# An antibody Fv against a Ruminococcus sporulation protein

The target is a sporulation protein from Ruminococcus sp., possibly just one domain of it.

Target sequence: MIAVNQKPIFADRIELSGNTDIYFDRCRRLLECTDMLMLLEAGGHRIAVWGHSLSASDYSSSGLHISGEIRAIEFDGGL

Starting Fv, numbered sequentially along each chain: VH: EVQLEESGGGLVTPGGSLRLSCAASGYDISLYTTSWVRQTPEKRLEWVAFIWAFTSFISYPDTVKGRFTISRDDAKNTLYLQMSSLQSEDTAMYYCTRWGVVSPGYWGRGTTLTVSS VL: QAVVTQESALTTSPGETVTLTCRSSTGAMTAGDLTNWVQEKPDHLFTGLIGATSIRFAGVPVRFSGSLIGGKAALTITGAQTEDEAIYFCALWNIDHKVFGGGTKLTVL

Structure prediction before any mutation:
């Protein structure tokens, strides 16, 4: 569940804590993992998390945690 | 279908002010990064403002910082660009875009701003 | 501030493969230097083609592909069509800003 007032977009849950942490309950694939950009597939979408000093942890079939300074979150129009 | 429609362009004298509007339809503007991009008479493209999805972080290039203000009215699904202290160099076709790293680039048809005596 | 440079004009023929390039003044581009490609056709018709250097947007013909080649971003059109005659802009995303190239006019004869 997203922590701010935002419509659900997926069946999966996404939780944003301030601008420092984002949690995905399910992540199908982590496509790119750099300190400025995380590209992933979740909930039938490609998702870009853009920022500074980004790191990924707890990547597994049961989720993904991204931490750092989150500047933007972008969703594609669906896969 | 996604559509972006700009309005509010016109002729303004130097030092003047004008507000551009962009009505979005076919999607929720609060869920995507949206921006204003301009094409100068020399056919160069220049970004002039971004408002990022979710975090609502706003970015401007130095050429317009302090003079231009982007804003979004989520209830009206509308993006705005408030422009002040206009200079002749601001003469351009102004486009509203939904253009991200992974999302398709949708562009409106543009609205013309002319800054002239 | 980065300057993004593109070929000013290229000419190709229907069925040929052509590659347009996009270079940054700050040095060789790497995977972290994300680029977008956009097509401009007459009457100010802009269409996004490629995001994140290599992601083809939905509805874009498969003949368009994006990549990094030799430290430059590249747009490759495999089997060019006459309707591909257009101006192609690249844009470099650099965390807090976007810088456009000057555009490449592609002529298909």

Every structure and outcome here is a computational prediction, and none comes from an assay.

## The heavy-chain loops

Round 1 makes heavy-chain V102A and P104G in CDR-H3. Val102 nestles among target Arg46, Ala48, Glu74, Phe75 and Asp76, its backbone hydrogen-bonded to Glu74; Pro104 makes no lasting contact. With these changes, predicted association deteriorates. The variant cannot be placed reliably. Alanine may underfill the site, or glycine may loosen the loop.

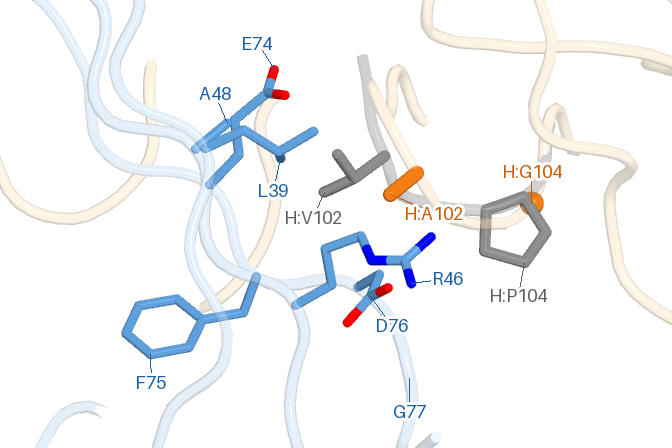
Heavy-chain V102A and P104G near target Arg46, Glu74 and Asp76, with old side chains gray, new ones orange and target residues blue. Throughout, dashed lines are the polar contacts of just the one model drawn; the description keeps to bonds found in a majority of the models.

Round 2 tries heavy-chain D28T and F57Y. Asp28 has no steady partner, while Phe57 in CDR-H2 rests against target Arg71. The modelled hold is neither tighter nor looser, so the starting design remains the incumbent. Thr28 grazes target Leu79 and Tyr57 keeps Arg71, suggesting that either ring suits the arginine.

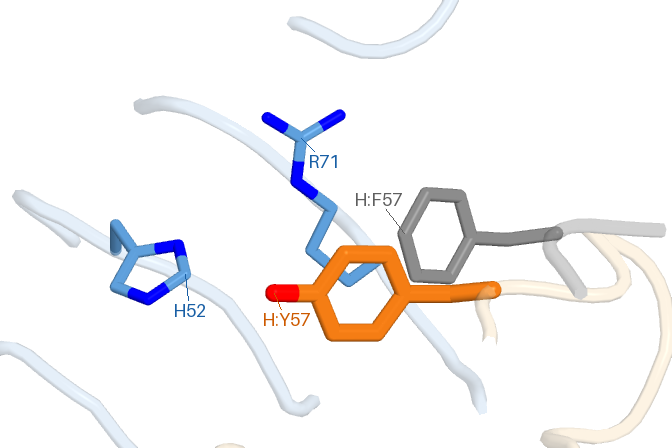
Heavy-chain F57Y with target His52 and Arg71.

Round 3 combines heavy-chain F54H with light-chain I55Y, I95G and D96V. On the target, Phe54 meets Gln6, Ile73 and Phe75; Ile55 meets Arg46; Ile95 covers Met36, Trp50 and His52; and Asp96 forms a salt bridge with Arg71. Relative to the incumbent, the set is predicted to strongly disfavor complex formation. No dependable pose emerges, plausibly because hydrophobic contacts and a charge pair go together.

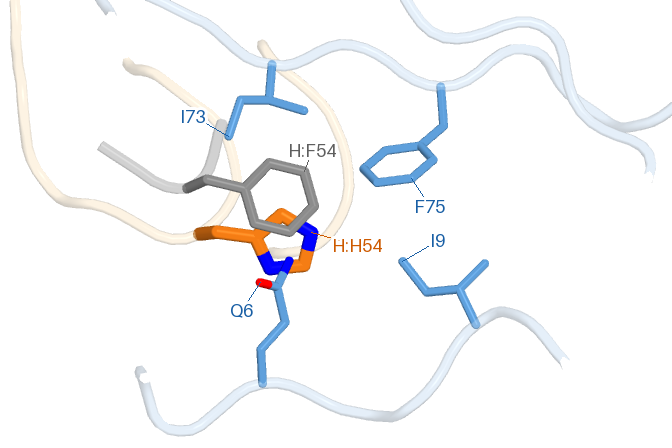
Heavy-chain F54H, overlaid on the earlier pose, with target Gln6, Ile73 and Phe75.

## Around target Glu74 and Trp50

Round 4 makes heavy-chain S103T and light-chain L34M, T53M and W93F. Ser103 hydrogen-bonds to target Glu74. Leu34 lies against target Leu37 and Trp50, Trp93 only brushes Trp50, and Thr53 has no partner. Predicted affinity goes up, making this the incumbent. Thr103 keeps Glu74 and adds a hydrogen bond to the target's Phe75 backbone. Phe93 settles against Trp50 as light-chain Ile95 leaves it, while both methionines behave like their predecessors. The extra bond and smaller ring may both help.

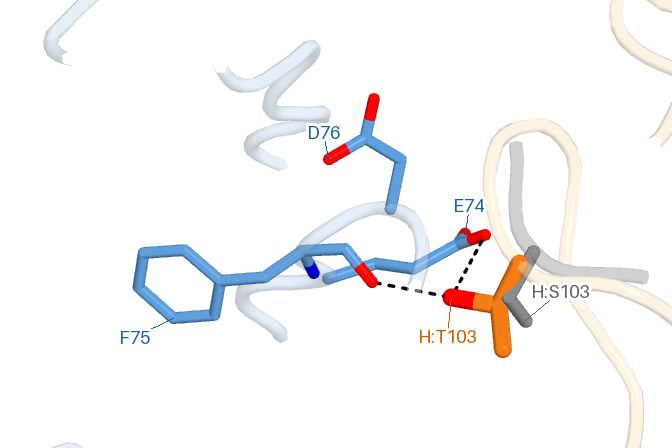
Heavy-chain S103T with target Glu74, Phe75 and Asp76.

Round 5 brings heavy-chain F54L and light-chain A31T and M34V. Phe54 touches target Gln6 and Ile73, Ala31 skims Glu32, and Met34 meets Leu37 and Trp50. Modelled association improves, and all three are kept. Leu54 trades Gln6 for target Leu16, a plausibly better match for an aliphatic side chain. Thr31 still skims Glu32, and Val34 retains only Trp50.

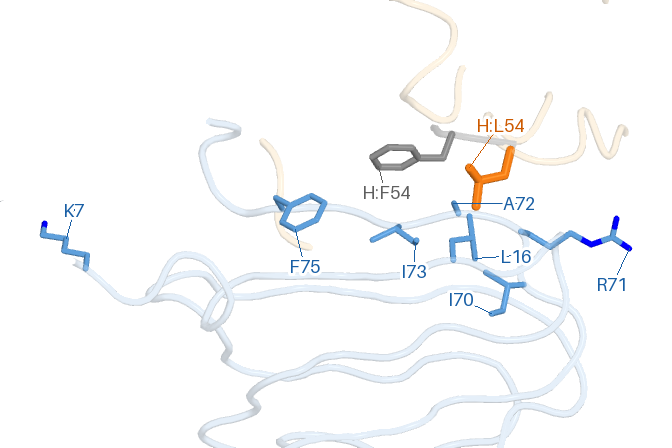
Heavy-chain F54L with target Leu16, Ile73 and Phe75.

Round 6 tests heavy-chain V102P and light-chain T31P, I55L and D96T. Val102 occupies its site beside target Glu74, and Thr31 grazes Glu32. Ile55 contacts target Leu39 and Arg46, and Asp96 now hydrogen-bonds to His52. The predicted hold is far looser, with no credible pose. Proline lacks an amide hydrogen and restricts the backbone, so it could disrupt the bond from position 102 to Glu74.

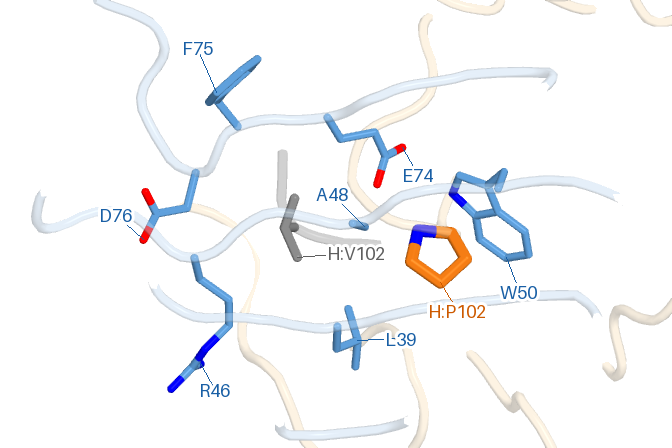
Heavy-chain V102P, overlaid on the earlier pose, with target Arg46, Glu74 and Asp76.

Round 7 pairs heavy-chain W99F with light-chain N94T. Trp99 has no steady contact, and Asn94 leans on target Met36. The pair is predicted to favor complex formation and joins the incumbent. Phe99 reaches target Trp50, which light-chain Phe93 releases. Thr94 eases off Met36 as light-chain Ile95 takes it up, and both heavy-chain Val101 and light-chain Val34 gain target Leu37. The smaller ring may let this hydrophobic patch fit more closely.

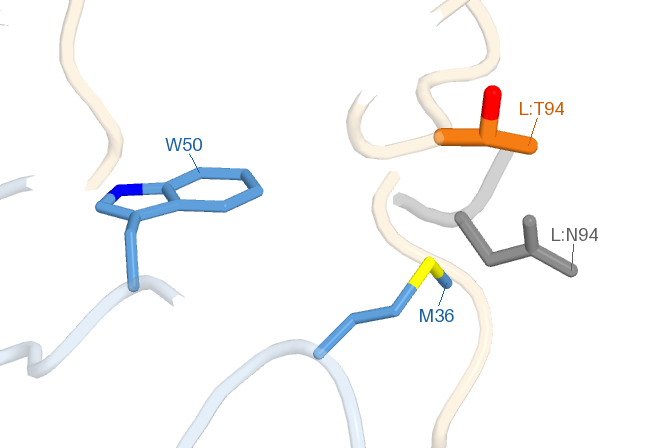
Light-chain N94T with target Met36 and Trp50.

## The Arg71–Asp76 stretch of the target

Round 8 introduces heavy-chain L54W, F57Y and V102L with light-chain G32Y. Leu54 contacts target Leu16, Ile70 and Arg71, sharing a backbone hydrogen bond with the arginine. Phe57 also meets Arg71, Val102 sits beside Glu74, and Gly32 brushes Glu32 and Thr34. Computed affinity falls sharply. The pose shifts, and Trp54 exchanges its partners and bond for target Ile73 and Phe75. Tyr57 keeps Arg71, Leu102 adds Leu39 and Ile47, and Tyr32 presses on Thr34. The added bulk probably pushes the binder out of register.

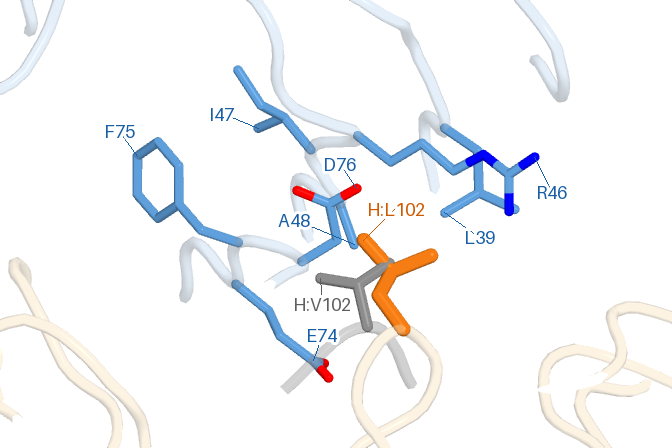
Heavy-chain V102L with target Leu39, Arg46, Ile47 and Glu74.

Round 9 makes heavy-chain L31I, Y32F and F57H with light-chain I55L. Leu31 touches target Leu79, Tyr32 hydrogen-bonds to that residue's backbone, Phe57 meets Arg71, and Ile55 spans Leu39 and Arg46. Predicted association deteriorates. Phe32 contacts target Phe75 and Leu79 but lacks the bonding hydroxyl, and Ile31 merely skims Ile73. His57 keeps Arg71, Leu55 loses Leu39, and heavy-chain Phe99 leaves Trp50. These small losses may add up.

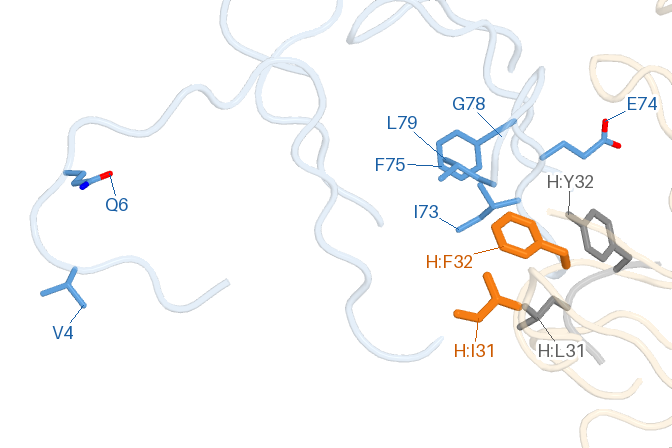
Heavy-chain Y32F and L31I with target Ile73, Phe75 and Leu79.

Round 10 tries heavy-chain A53V and V102I with light-chain T31V and F93I. Ala53 grazes target Arg71 and Ala72, Val102 fills its usual site, Thr31 now hydrogen-bonds to Glu32, and Phe93 brushes Met36. The modelled hold is much looser. Val31 forfeits the hydrogen bond, and Ile102 trades target Asp76 for Ile47. Yet Val53 gains a firmer contact with Ala72 and Ile93 reaches Trp50, so the contacts hardly explain so large a drop.

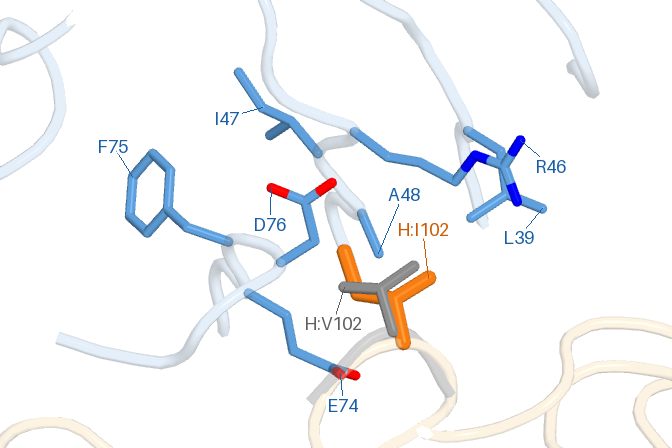
Heavy-chain V102I with target Arg46, Ile47, Glu74 and Asp76.

Round 11 combines heavy-chain T55Q and P104L with light-chain A52H and T94R. Thr55 rests against target Asn19, Pro104 has no partner, and Ala52 and Thr94 skim Leu39 and Met36 respectively. The set is predicted to strongly disfavor complex formation. No trustworthy pose results; larger polar side chains may crowd those hydrophobic residues.

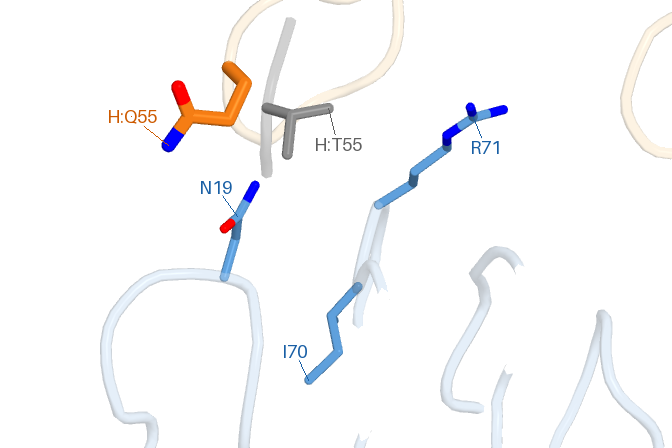
Heavy-chain T55Q, overlaid on the earlier pose, with target Asn19, Ile70 and Arg71.

## Where the two chains meet the target

Round 12 makes heavy-chain F99K, G100S and V101I with light-chain T31P. Phe99 and Val101 both contact target Trp50, and Val101 also touches Leu37 and bonds through its backbone to Glu74. Gly100 grazes Glu74, and Thr31 bonds to Glu32. Expected affinity drops steeply, and the pose is unresolved. Placing lysine's charge in a hydrophobic patch is one possible cause.

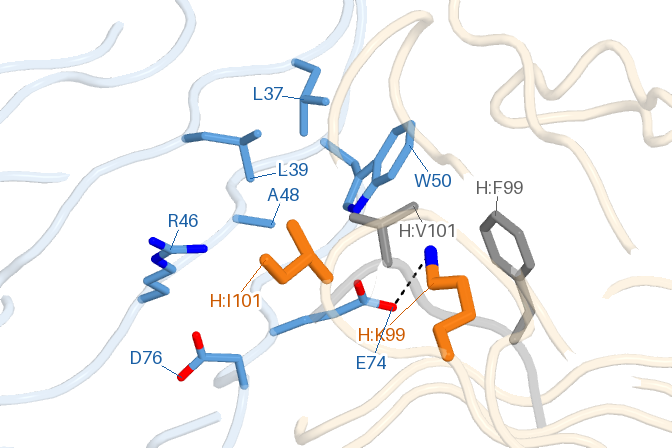
Heavy-chain V101I and F99K with target Leu37, Trp50 and Glu74.

Round 13 brings heavy-chain A53P, T55D and F57Y with light-chain F93I. Ala53 skims target Arg71 and Ala72, Thr55 meets Asn19, Phe57 meets Arg71, and Phe93 brushes Met36. Predicted association improves, giving a new incumbent. Asp55 hydrogen-bonds to Asn19 and forms a salt bridge with Arg71, a plausible source of the gain. Pro53 rests on Ala72, Tyr57 adds target His52, and Ile93 reaches Trp50. Both F57Y and F93I appeared in earlier losing variants, so a set's outcome need not apply to each member.

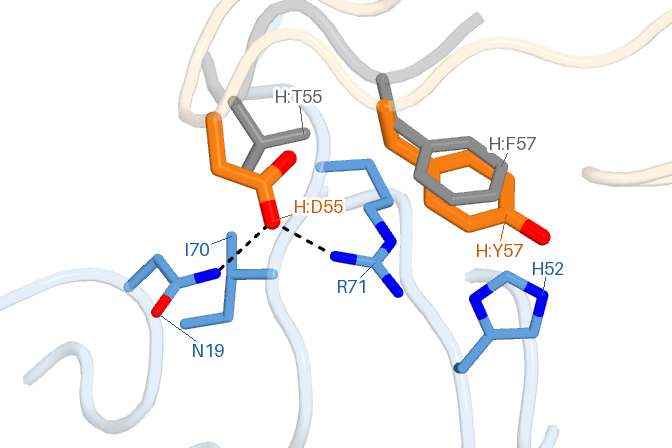
Heavy-chain T55D and F57Y with target Asn19, His52 and Arg71.

Round 14 tests heavy-chain V101A and light-chain G32K, I93R and D96E. Val101 and Ile93 lie against target Trp50, with Val101 also bonded to Glu74. Gly32 skims target Glu32, Thr34 and Met36, and Asp96 bonds to His52. The computed hold is far looser, and no convincing pose is found. Shrinking one of Trp50's partners while charging another probably spoils that patch.

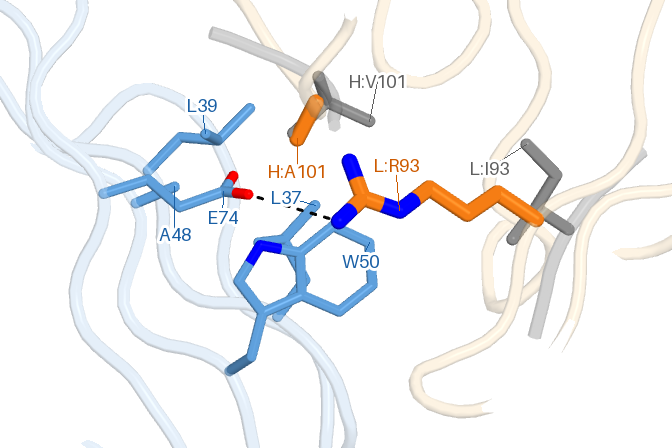
Heavy-chain V101A and light-chain I93R with target Leu37, Trp50 and Glu74.

## CDR-H1 and CDR-H3

Round 15 makes heavy-chain T33F, Y57L and V102K with light-chain I93Y. Thr33 grazes target Ala72, Tyr57 meets His52 and Arg71, Val102 sits between Arg46 and Asp76, and Ile93 touches Trp50. These changes are predicted to strongly disfavor complex formation. The binding geometry is uncertain. Lysine may be too long for valine's site despite the nearby acids, and the new rings may crowd the interface.

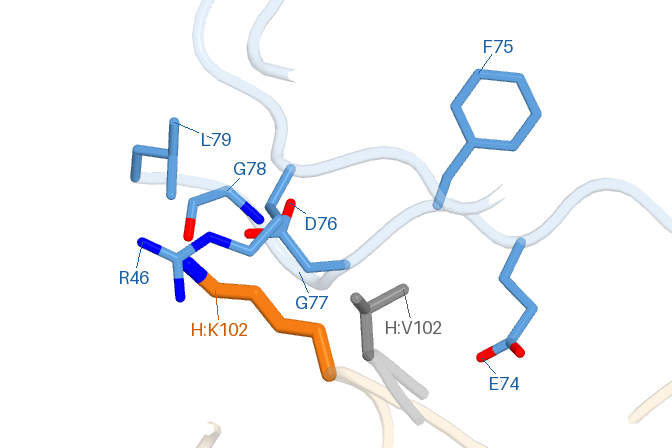
Heavy-chain V102K, overlaid on the earlier pose, with target Arg46, Glu74 and Asp76.

Round 16 makes heavy-chain D28T, T34S, P104R and G105E, none at a position in steady contact with the target. Predicted affinity goes up, and all four are retained. The new residues make no steady contact either, although heavy-chain Thr103 fits closer to target Glu74 and light-chain Asp96 to His52. Any benefit is presumably indirect, perhaps through loop shape.

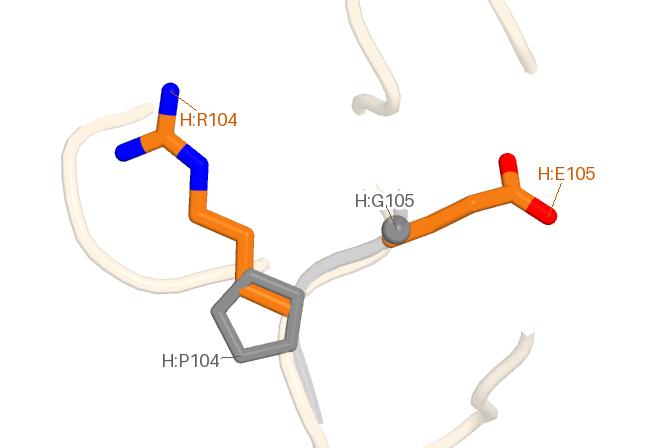
Heavy-chain P104R and G105E, with no target residue near enough to draw.

## The interface as a whole

The round 16 design is the best overall, with a confidently modelled interface and predicted binding far better than the start's.

Final sequence: VH: EVQLEESGGGLVTPGGSLRLSCAASGYTISLYTSSWVRQTPEKRLEWVAFIWPLDSYISYPDTVKGRFTISRDDAKNTLYLQMSSLQSEDTAMYYCTRFGVVTREYWGRGTTLTVSS VL: QAVVTQESALTTSPGETVTLTCRSSTGAMTTGDVTNWVQEKPDHLFTGLIGAMSIRFAGVPVRFSGSLIGGKAALTITGAQTEDEAIYFCALITIDHKVFGGGTKLTVL

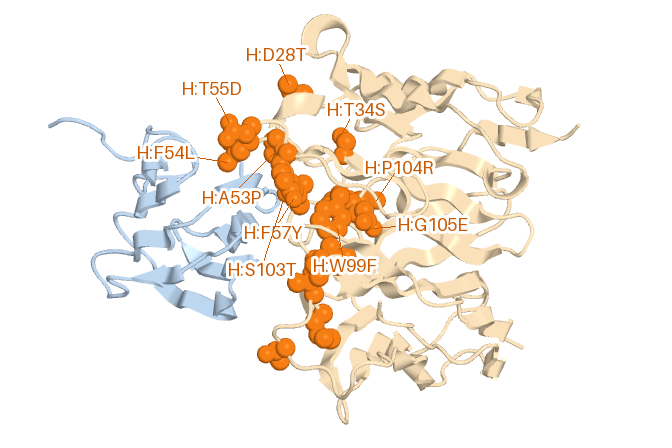
The final complex, with the target pale blue, the binder pale orange and side chains that differ from the start as orange spheres.

The predictions favor a CDR-H3 whose backbone, at heavy-chain Val101, Val102 and Thr103, hydrogen-bonds to target Glu74, with Thr103 also bonding to the Phe75 backbone. They favor moderately sized hydrophobic side chains around target Trp50: heavy-chain Phe99 and Val101, and light-chain Val34, Ile93 and Ile95.

Around target Arg71, they favor aromatic rings at heavy-chain Trp52 and Tyr57, aliphatic Leu54 reaching target Leu16, and Asp55 bonding to Asn19, although its salt bridge is absent from the final model. Light-chain Thr31 and Asp96 supply hydrogen bonds to target Glu32 and His52, while light-chain Ile55 covers Leu39 and Arg46.

The predictions argue against charge beside target Trp50, against histidine or tryptophan at heavy-chain position 54, and against replacing heavy-chain Val102 or light-chain Ile55 and Asp96. Because no change is tested alone, each of these preferences is an inference from the sets in which it appears.